Researcher: The target is a carboxymuconolactone decarboxylase family protein from Actinomycetota. What site does our nanobody face?

Target sequence: MSRLRLLEHDEAPLAARTIYAADGTASALKRSLANAPDILETLLPFLGQIFDEGAVDLTTKELVVVRVSRLNACAYCLASHRPIALESGLPEQHVAAICDERPLDLLPDRERTIVEWVDAYVLDPGGISDELVARVLDHLRDDQLVELAVLIGATALLNHYCTAFDIPAGG

Starting nanobody: QVQLQESGGGLVQAGGSLRLSCAASGNKLLFKYLGWYRQAPGKEREFVAAITKKGRTNYADSVKGRFTISRDNAKNTVYLQMNSLKPEDTAVYYCASRFFGYWGQGTQVTVSS

The predicted pose of the binder on its target:
């Protein structure tokens, strides 16, 4: 059970009600955030920007989101993003590989390098080698790498929030 | 309020064509990645096609070559052109902002043999 109130439309402060669909529904994440409408108002536009396609294509972003969510053991985020990763065009065998703690030899070099960098960024950001940064920059421009770094942070924010408060998967 | 409104469904003979529209209103940041999904009676809802704000598309294998997703960003509208329709395409078709969990009410497509 969620450790936070999951506000229904009629329970939510007026400022938060715009995030509910016309039928009054919203995800458990949004219903929990409705407890803090000022945070919700700034957080949702930011999440919309960073999780959508930008300098980095959506498929690569979903690869990163799923990998970060697996590393942080976030059931909510895996349930939400595993289907989106497949829909974005990530092959099913690649989704399976990045969700498991297994060798990533099925991935093309670019994707494998990105996952290696993601793992280092999440697990030991102070220990990322110059060699790994150079390899990642062979595949990505500076603006793309900045975008992915911010995406990792946003994903981890949600991973920790959903896990710490037992936000229910799927709703 | 965020709203997705589908239109363009109907009855069509096998081999025919239909064009579905999905008009989106509300917070524009929530409509950058949009998709079409369908649900036949007694089956789970399935992915059909999706399009990003920049126009990159992806399709389910069952519809590749027959269906085309497109969008008009000025109108916040997404379209699904369905050609060479088959009876197995019969379903309720939903427009969705899947990342944010917003779904339309659906529009019925029925393909007769």
């Amino acid at each position: 059970m969620s450790r936070l109130r999951l506000l229904e439309h009629d329970e939510a402060p007026l400022a938060a009600r715009t995030i509910y669909a016309a039928d009054g529904t919203a995800s458990a994440l949004k219903r929990s955030l409705a407890n803090a409408p000022d945070i919700l108002e700034t957080l949702l536009p930011f999440l919309g920007q960073i999780f959508d396609e930008g300098a980095v294509d959506l498929t690569t972003k979903e690869l990163v989101v799923v990998r970060v969510s697996r590393l942080n053991a976030c059931a909510y985020c895996l349930a939400s993003h595993r289907p989106i990763a497949l829909e974005s065009g990530l092959p099913e065998q690649h989704v399976a590989a990045i969700c498991d703690e297994r060798p990533l030899d099925l991935l093309p070099d670019r994707e494998r390098t990105i996952v290696e960098w993601v793992d280092a960024y999440v697990l030991d950001p102070g220990g990322i080698s110059d060699e790994l940064v150079a390899r990642v920059l062979d595949h990505l421009r500076d603006d793309q790498l900045v975008e992915l770094a911010v995406l990792i942070g946003a994903t981890a924010l949600l991973n920790h929030y959903c896990t710490a408060f037992d936000i229910p998967a799927g709703g | 309020q965020v709203q997705l409104q589908e239109s363009g469904g109907g009855l069509v003979q096998a081999g025919g064509s239909l064009r579905l529209s999905c008009a989106a209103s509300g917070n524009k940041l929530l409509f950058k990645y949009l998709g079409w999904y369908r649900q036949a009676p007694g089956k789970e809802r399935e992915f059909v096609a999706a399009i990003t704000k920049k126009g990159r598309t992806n399709y389910a294998d069952s519809v590749k070559g027959r269906f085309t997703i497109s969008r008009d960003n000025a109108k916040n509208t997404v379209y699904l052109q369905m050609n060479s329709l088959k009876p197995e395409d019969t379903a309720v078709y939903y427009c969705a902002s899947r990342f944010f969990g917003y779904w339309g009410q659906g529009t019925q497509v029925t393909v007769s043999s």

Modeller: A largely helical surface, where the target's hydrophobic Leu44, Phe51, Leu58 and Ile84 lie among acidic Asp52, Glu53, Glu62 and Glu87. All structures and outcomes here are computed rather than measured. Numbering is sequential along each chain, without an antibody scheme.

Researcher: What is predicted for binding with R98K/F99Y/F100L/Y102S?

Modeller: Decline. In the starting CDR3, Arg98 forms a salt bridge with target Glu87, Phe99 rests against target Phe51, and Phe100 and Tyr102 hydrogen-bond to target Lys30. The mutant has no reliable pose, so I cannot single out a swap. The start remains our baseline.

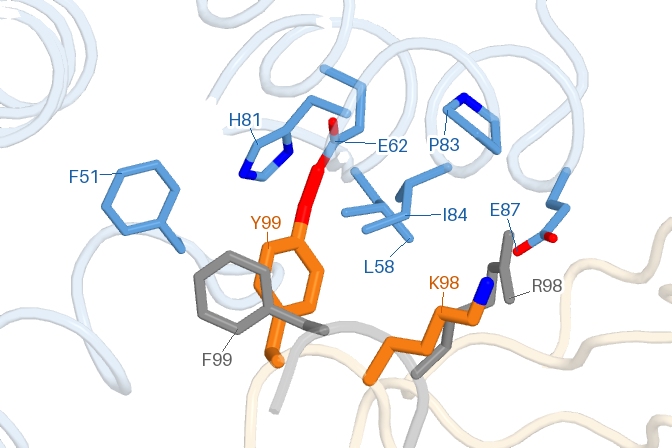
F99Y and R98K near target Phe51, Ile84 and Glu87, with old side chains gray, new ones orange and target residues blue. Dashes in these pictures mark polar contacts in a single prediction; a bond that most other predictions lack is treated as absent in the text.

Researcher: Suppose someone swaps in R56P/Y102F. Is that an upgrade?

Modeller: No, a predicted downgrade, with the pose uncertain. Proline cannot reproduce the salt bridge from CDR2's Arg56 to target Glu53, and phenylalanine lacks the hydroxyl that binder Tyr102 can offer the backbone of target Ile19. Either loss might matter.

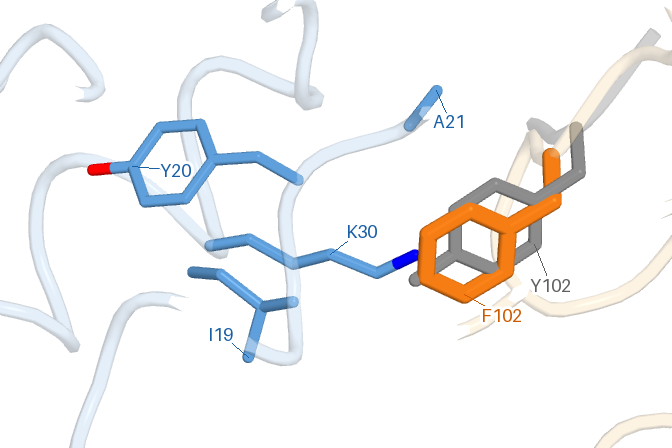
Y102F beside target Ile19, Ala21 and Lys30.

Researcher: Before I order R56S/F99I, does it hurt binding?

Modeller: No, it is predicted to help, and becomes the baseline. Binder Ser56 holds target Glu53 through a hydrogen bond in place of the salt bridge. Binder Ile99 still meets target Phe51 but leaves His81, while binder Tyr33 gains a hydrogen bond to target Glu87. Smaller side chains may let the loops settle better, though neither swap is isolated.

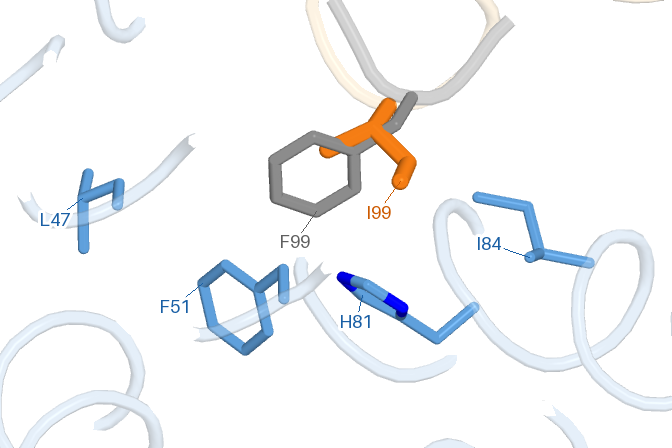
F99I among target Phe51, His81 and Ile84.

Researcher: Does R98L/F100R strengthen or weaken the complex?

Modeller: It greatly weakens the modelled complex, leaving no dependable pose. Leucine cannot keep binder Arg98's salt bridge to target Glu87, and arginine brings charge where binder Phe100 covers target Leu44, Leu47 and Gly48. Both are plausible costs.

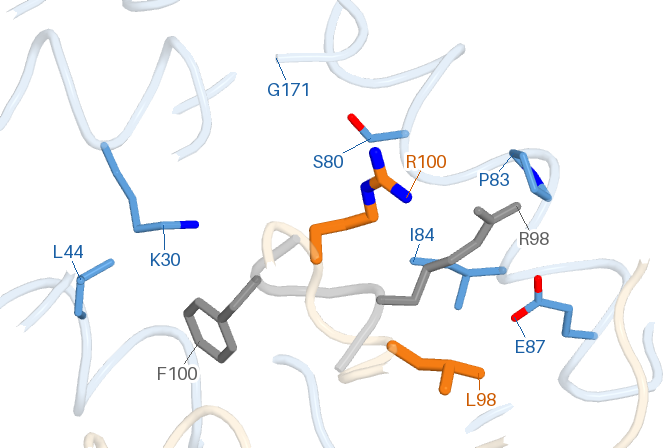
F100R and R98L laid onto the earlier pose, near target Lys30, Leu44 and Glu87.

Researcher: Is R98I alone better, worse or the same as the baseline?

Modeller: Far worse in the prediction. Binder Arg98 lies against target Ile84 and pairs with Glu87, and isoleucine can offer only the packing. The mutant's placement is unclear, but this baseline seems to depend on that charge pair.

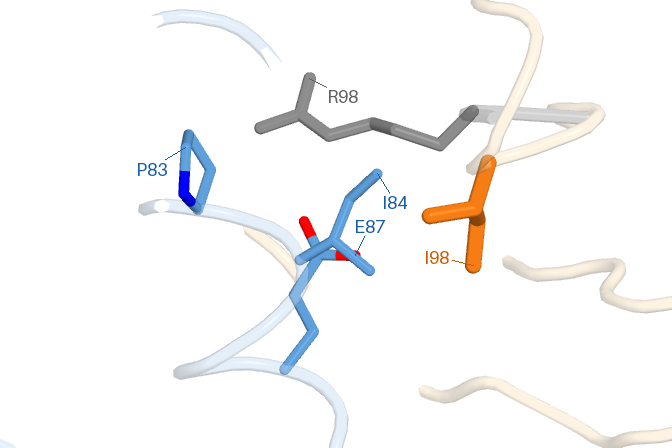
R98I overlaid on the earlier pose, beside target Pro83, Ile84 and Glu87.

Researcher: How does Y33L/Y102R affect the bound state?

Modeller: It is predicted to be strongly destabilised. CDR1's Tyr33 touches target Leu58 and hydrogen-bonds to Glu87, while binder Tyr102 lies against target Ile19 and Lys30. Both rings and hydroxyls go, and arginine might repel that lysine, though no trustworthy pose confirms it.

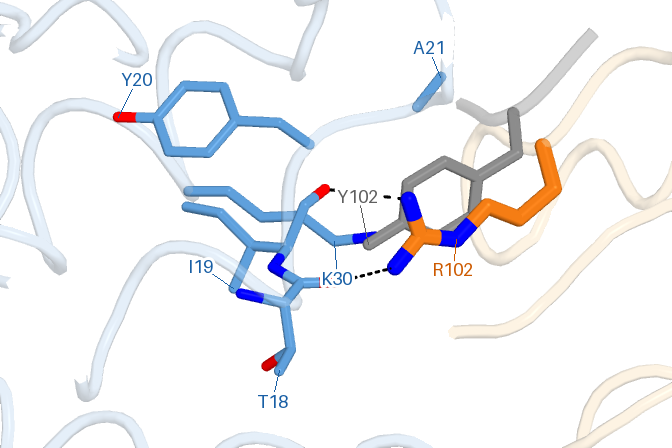
Y102R near target Ile19 and Lys30.

Researcher: Give me a verdict on Y33R's predicted effect on binding.

Modeller: Improvement. Binder Arg33 keeps the contact with target Leu58, trading the Glu87 hydrogen bond for a salt bridge to Glu62 and a hydrogen bond to Phe51's backbone. Its long, positively tipped chain seems well suited to a hydrophobic spot beside an acid. This swap carries forward.

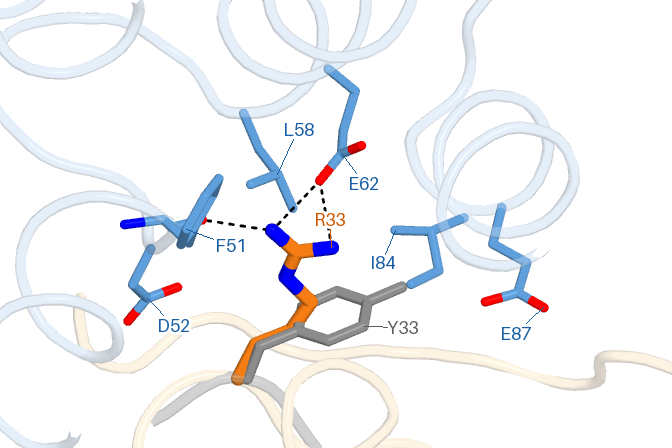
Y33R among target Phe51, Leu58, Glu62 and Glu87.

Researcher: Would T52Y/K54Q/R98F/Y102M be an upgrade?

Modeller: No, a large predicted downgrade. In CDR2, Thr52 hydrogen-bonds to target Glu53, and Lys54 to the backbone of target Gly54. Tyrosine may crowd that loop, while CDR3 gives up the side chains that bond to target Glu87 and Ile19. Without a settled pose, the cause stays open.

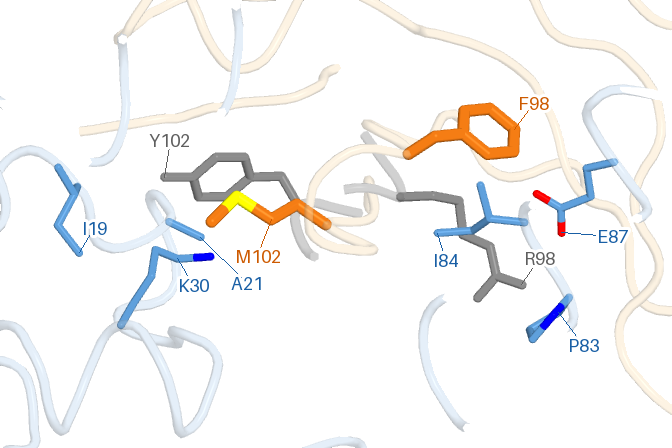
Y102M and R98F laid onto the earlier pose, near target Ile19, Lys30 and Glu87.

Researcher: If I put S56R/R98W/I99L/F100Q on the order sheet, does binding suffer?

Modeller: Yes, predicted binding suffers badly, and no clear pose emerges. Tryptophan removes binder Arg98's charge beside target Glu87, and polar glutamine is probably a poor substitute for binder Phe100 against target Leu44 and Leu47. The other swaps may contribute too.

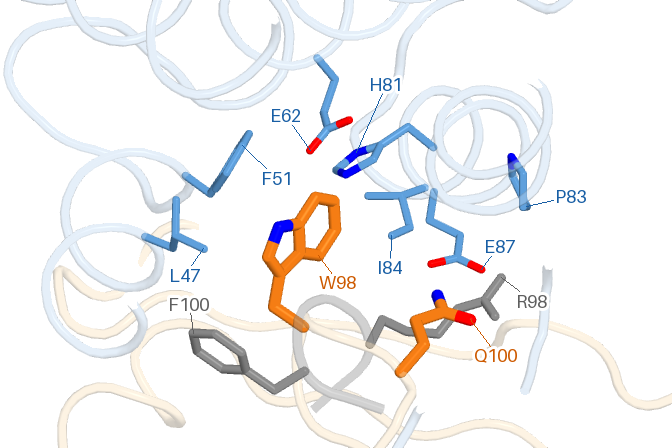
R98W and F100Q overlaid on the earlier pose, with target Leu47, Phe51, Ile84 and Glu87.

Researcher: Does K54Y make the complex stronger or weaker?

Modeller: Much weaker, as modelled. Binder Lys54 lies along target Glu53 and hydrogen-bonds to Gly54's backbone. The mutant cannot be placed reliably, but a flexible, positive side chain probably suits this acidic loop better than a bulky neutral ring.

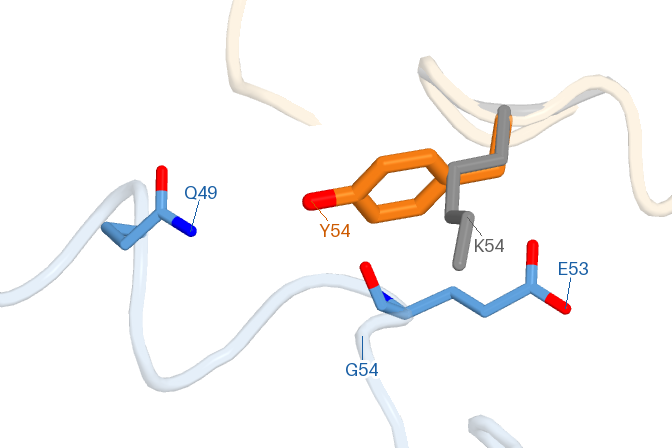
K54Y laid onto the earlier pose, by target Gln49, Glu53 and Gly54.

Researcher: Is T52S/K53S better, worse or the same for binding?

Modeller: Better by prediction, making it the new baseline. In CDR2, Ser52 preserves threonine's hydrogen bond to target Glu53. Binder Ser53 keeps the backbone hydrogen bond to target Asp52 and adds one from its side chain. That short hydroxyl may explain the gain, although the swaps come together.

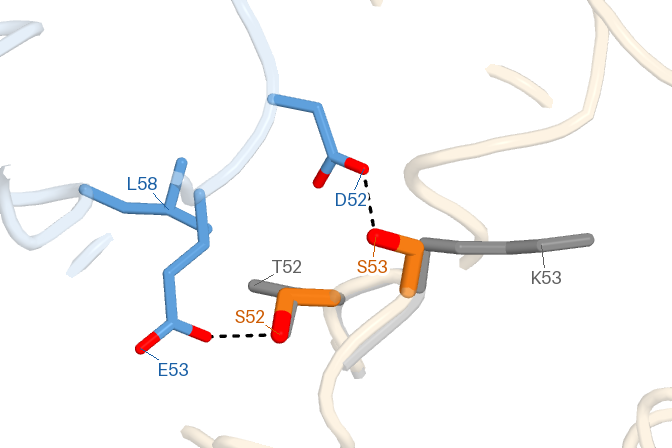
T52S and K53S beside target Asp52, Glu53 and Leu58.

Researcher: How would you characterise the impact of R33I/R98Y/F100V/Y102P on the bound state?

Modeller: The computed bound state is greatly destabilised, and the pose shifts. Binder Ile33 still touches target Leu58 but loses the Glu62 salt bridge. Binder Tyr98 hydrogen-bonds to target Glu62 and His81 instead of pairing with Glu87. Binder Val100 and Pro102 lose the hydrogen bonds to target Lys30 and Ile19, respectively. The new contacts apparently cannot compensate.

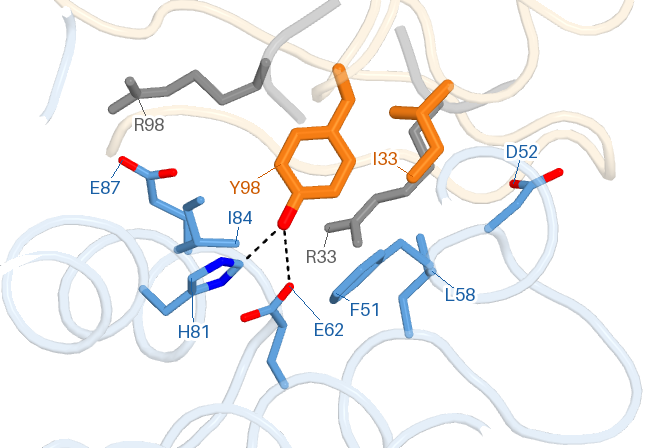
R33I and R98Y among target Leu58, Glu62, His81 and Glu87.

Researcher: What is the binding forecast for K32F/S56K?

Modeller: Decline. In CDR1, Phe32 lies against target Gly48, Gln49 and Asp52 but lacks lysine's hydrogen bond to Gln49. Binder Lys56 touches target Glu53 without serine's hydrogen bond, and binder Arg33 loses its bridge to target Glu62. Added packing seems a poor trade for these polar links.

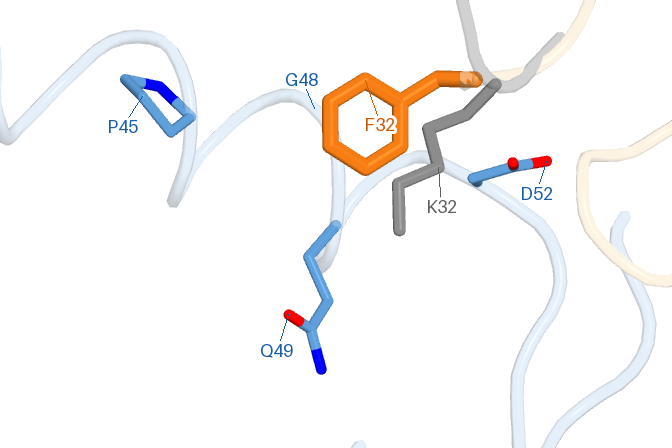
K32F near target Gly48, Gln49 and Asp52.

Researcher: Suppose we swap in L29D/T57A/R98I/G101D. Is that an upgrade?

Modeller: Yes, a predicted upgrade, and all four enter the baseline. Binder Asp29 touches target Pro45 as leucine does, and binder Ile98 keeps target Ile84 while losing the Glu87 bridge. Neither Ala57 in CDR2 nor Asp101 in CDR3 makes a lasting contact, so the contacts do not explain the gain. R98I alone fares far worse on an earlier baseline, suggesting that its effect depends on the accompanying swaps or intervening ones such as Y33R.

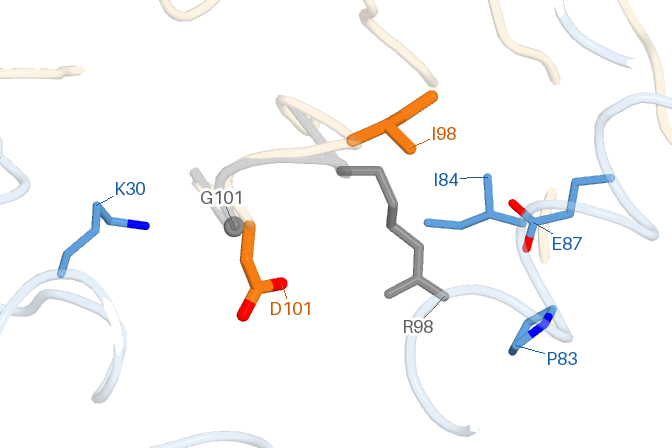
R98I and G101D with target Lys30, Ile84 and Glu87.

Researcher: Does L30Y/F100I strengthen or weaken the complex?

Modeller: It weakens the predicted complex. CDR1's Tyr30 extends leucine's contact with target Leu44 to Ile19 and Pro45, but binder Ile100 no longer reaches target Leu47 and Gly48. Framework Val2 also loses its backbone pairing with target Tyr20 and Ala22. These losses probably outweigh the new packing.

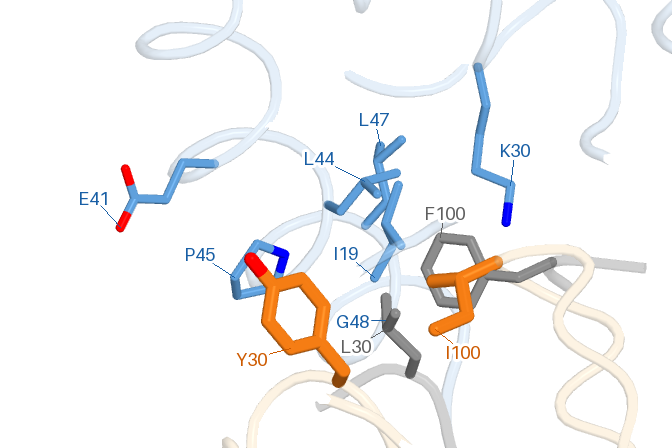
F100I and L30Y near target Ile19, Leu44, Pro45 and Leu47.

Researcher: Which design is best overall?

Modeller: The one carrying L29D/Y33R/T52S/K53S/R56S/T57A/R98I/F99I/G101D. It is predicted to bind far better than the start, with a confidently modelled interface.

Final sequence: QVQLQESGGGLVQAGGSLRLSCAASGNKDLFKRLGWYRQAPGKEREFVAAISSKGSANYADSVKGRFTISRDNAKNTVYLQMNSLKPEDTAVYYCASIIFDYWGQGTQVTVSS

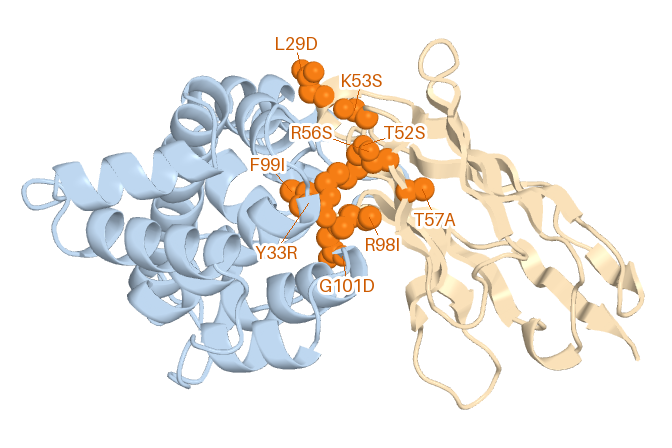
The whole final complex, with the target pale blue, the binder pale orange and side chains that differ from the start as orange spheres.

Researcher: What does this target want from a binder?

Modeller: The predictions favor positive charge and small hydrogen-bonding groups around its acids. Single swaps support binder Arg33, facing target Glu62, and binder Lys54, beside target Glu53, over tyrosine at either position. Serines at binder positions 52, 53 and 56 suit target Asp52 and Glu53, though that evidence comes from combined swaps.

In CDR3, the favored design sets hydrophobic Ile98, Ile99 and Phe100 against target Ile84, Phe51 and the Leu44 patch, respectively, with binder Tyr102 bonding to target Ile19's backbone. Every mutant replacing binder Phe100 or Tyr102 fares worse, always alongside other swaps, so keeping those rings is prudent. The predictions also argue against trading polar links for bulk, or removing binder Arg98's salt bridge without checking the result in the sequence at hand.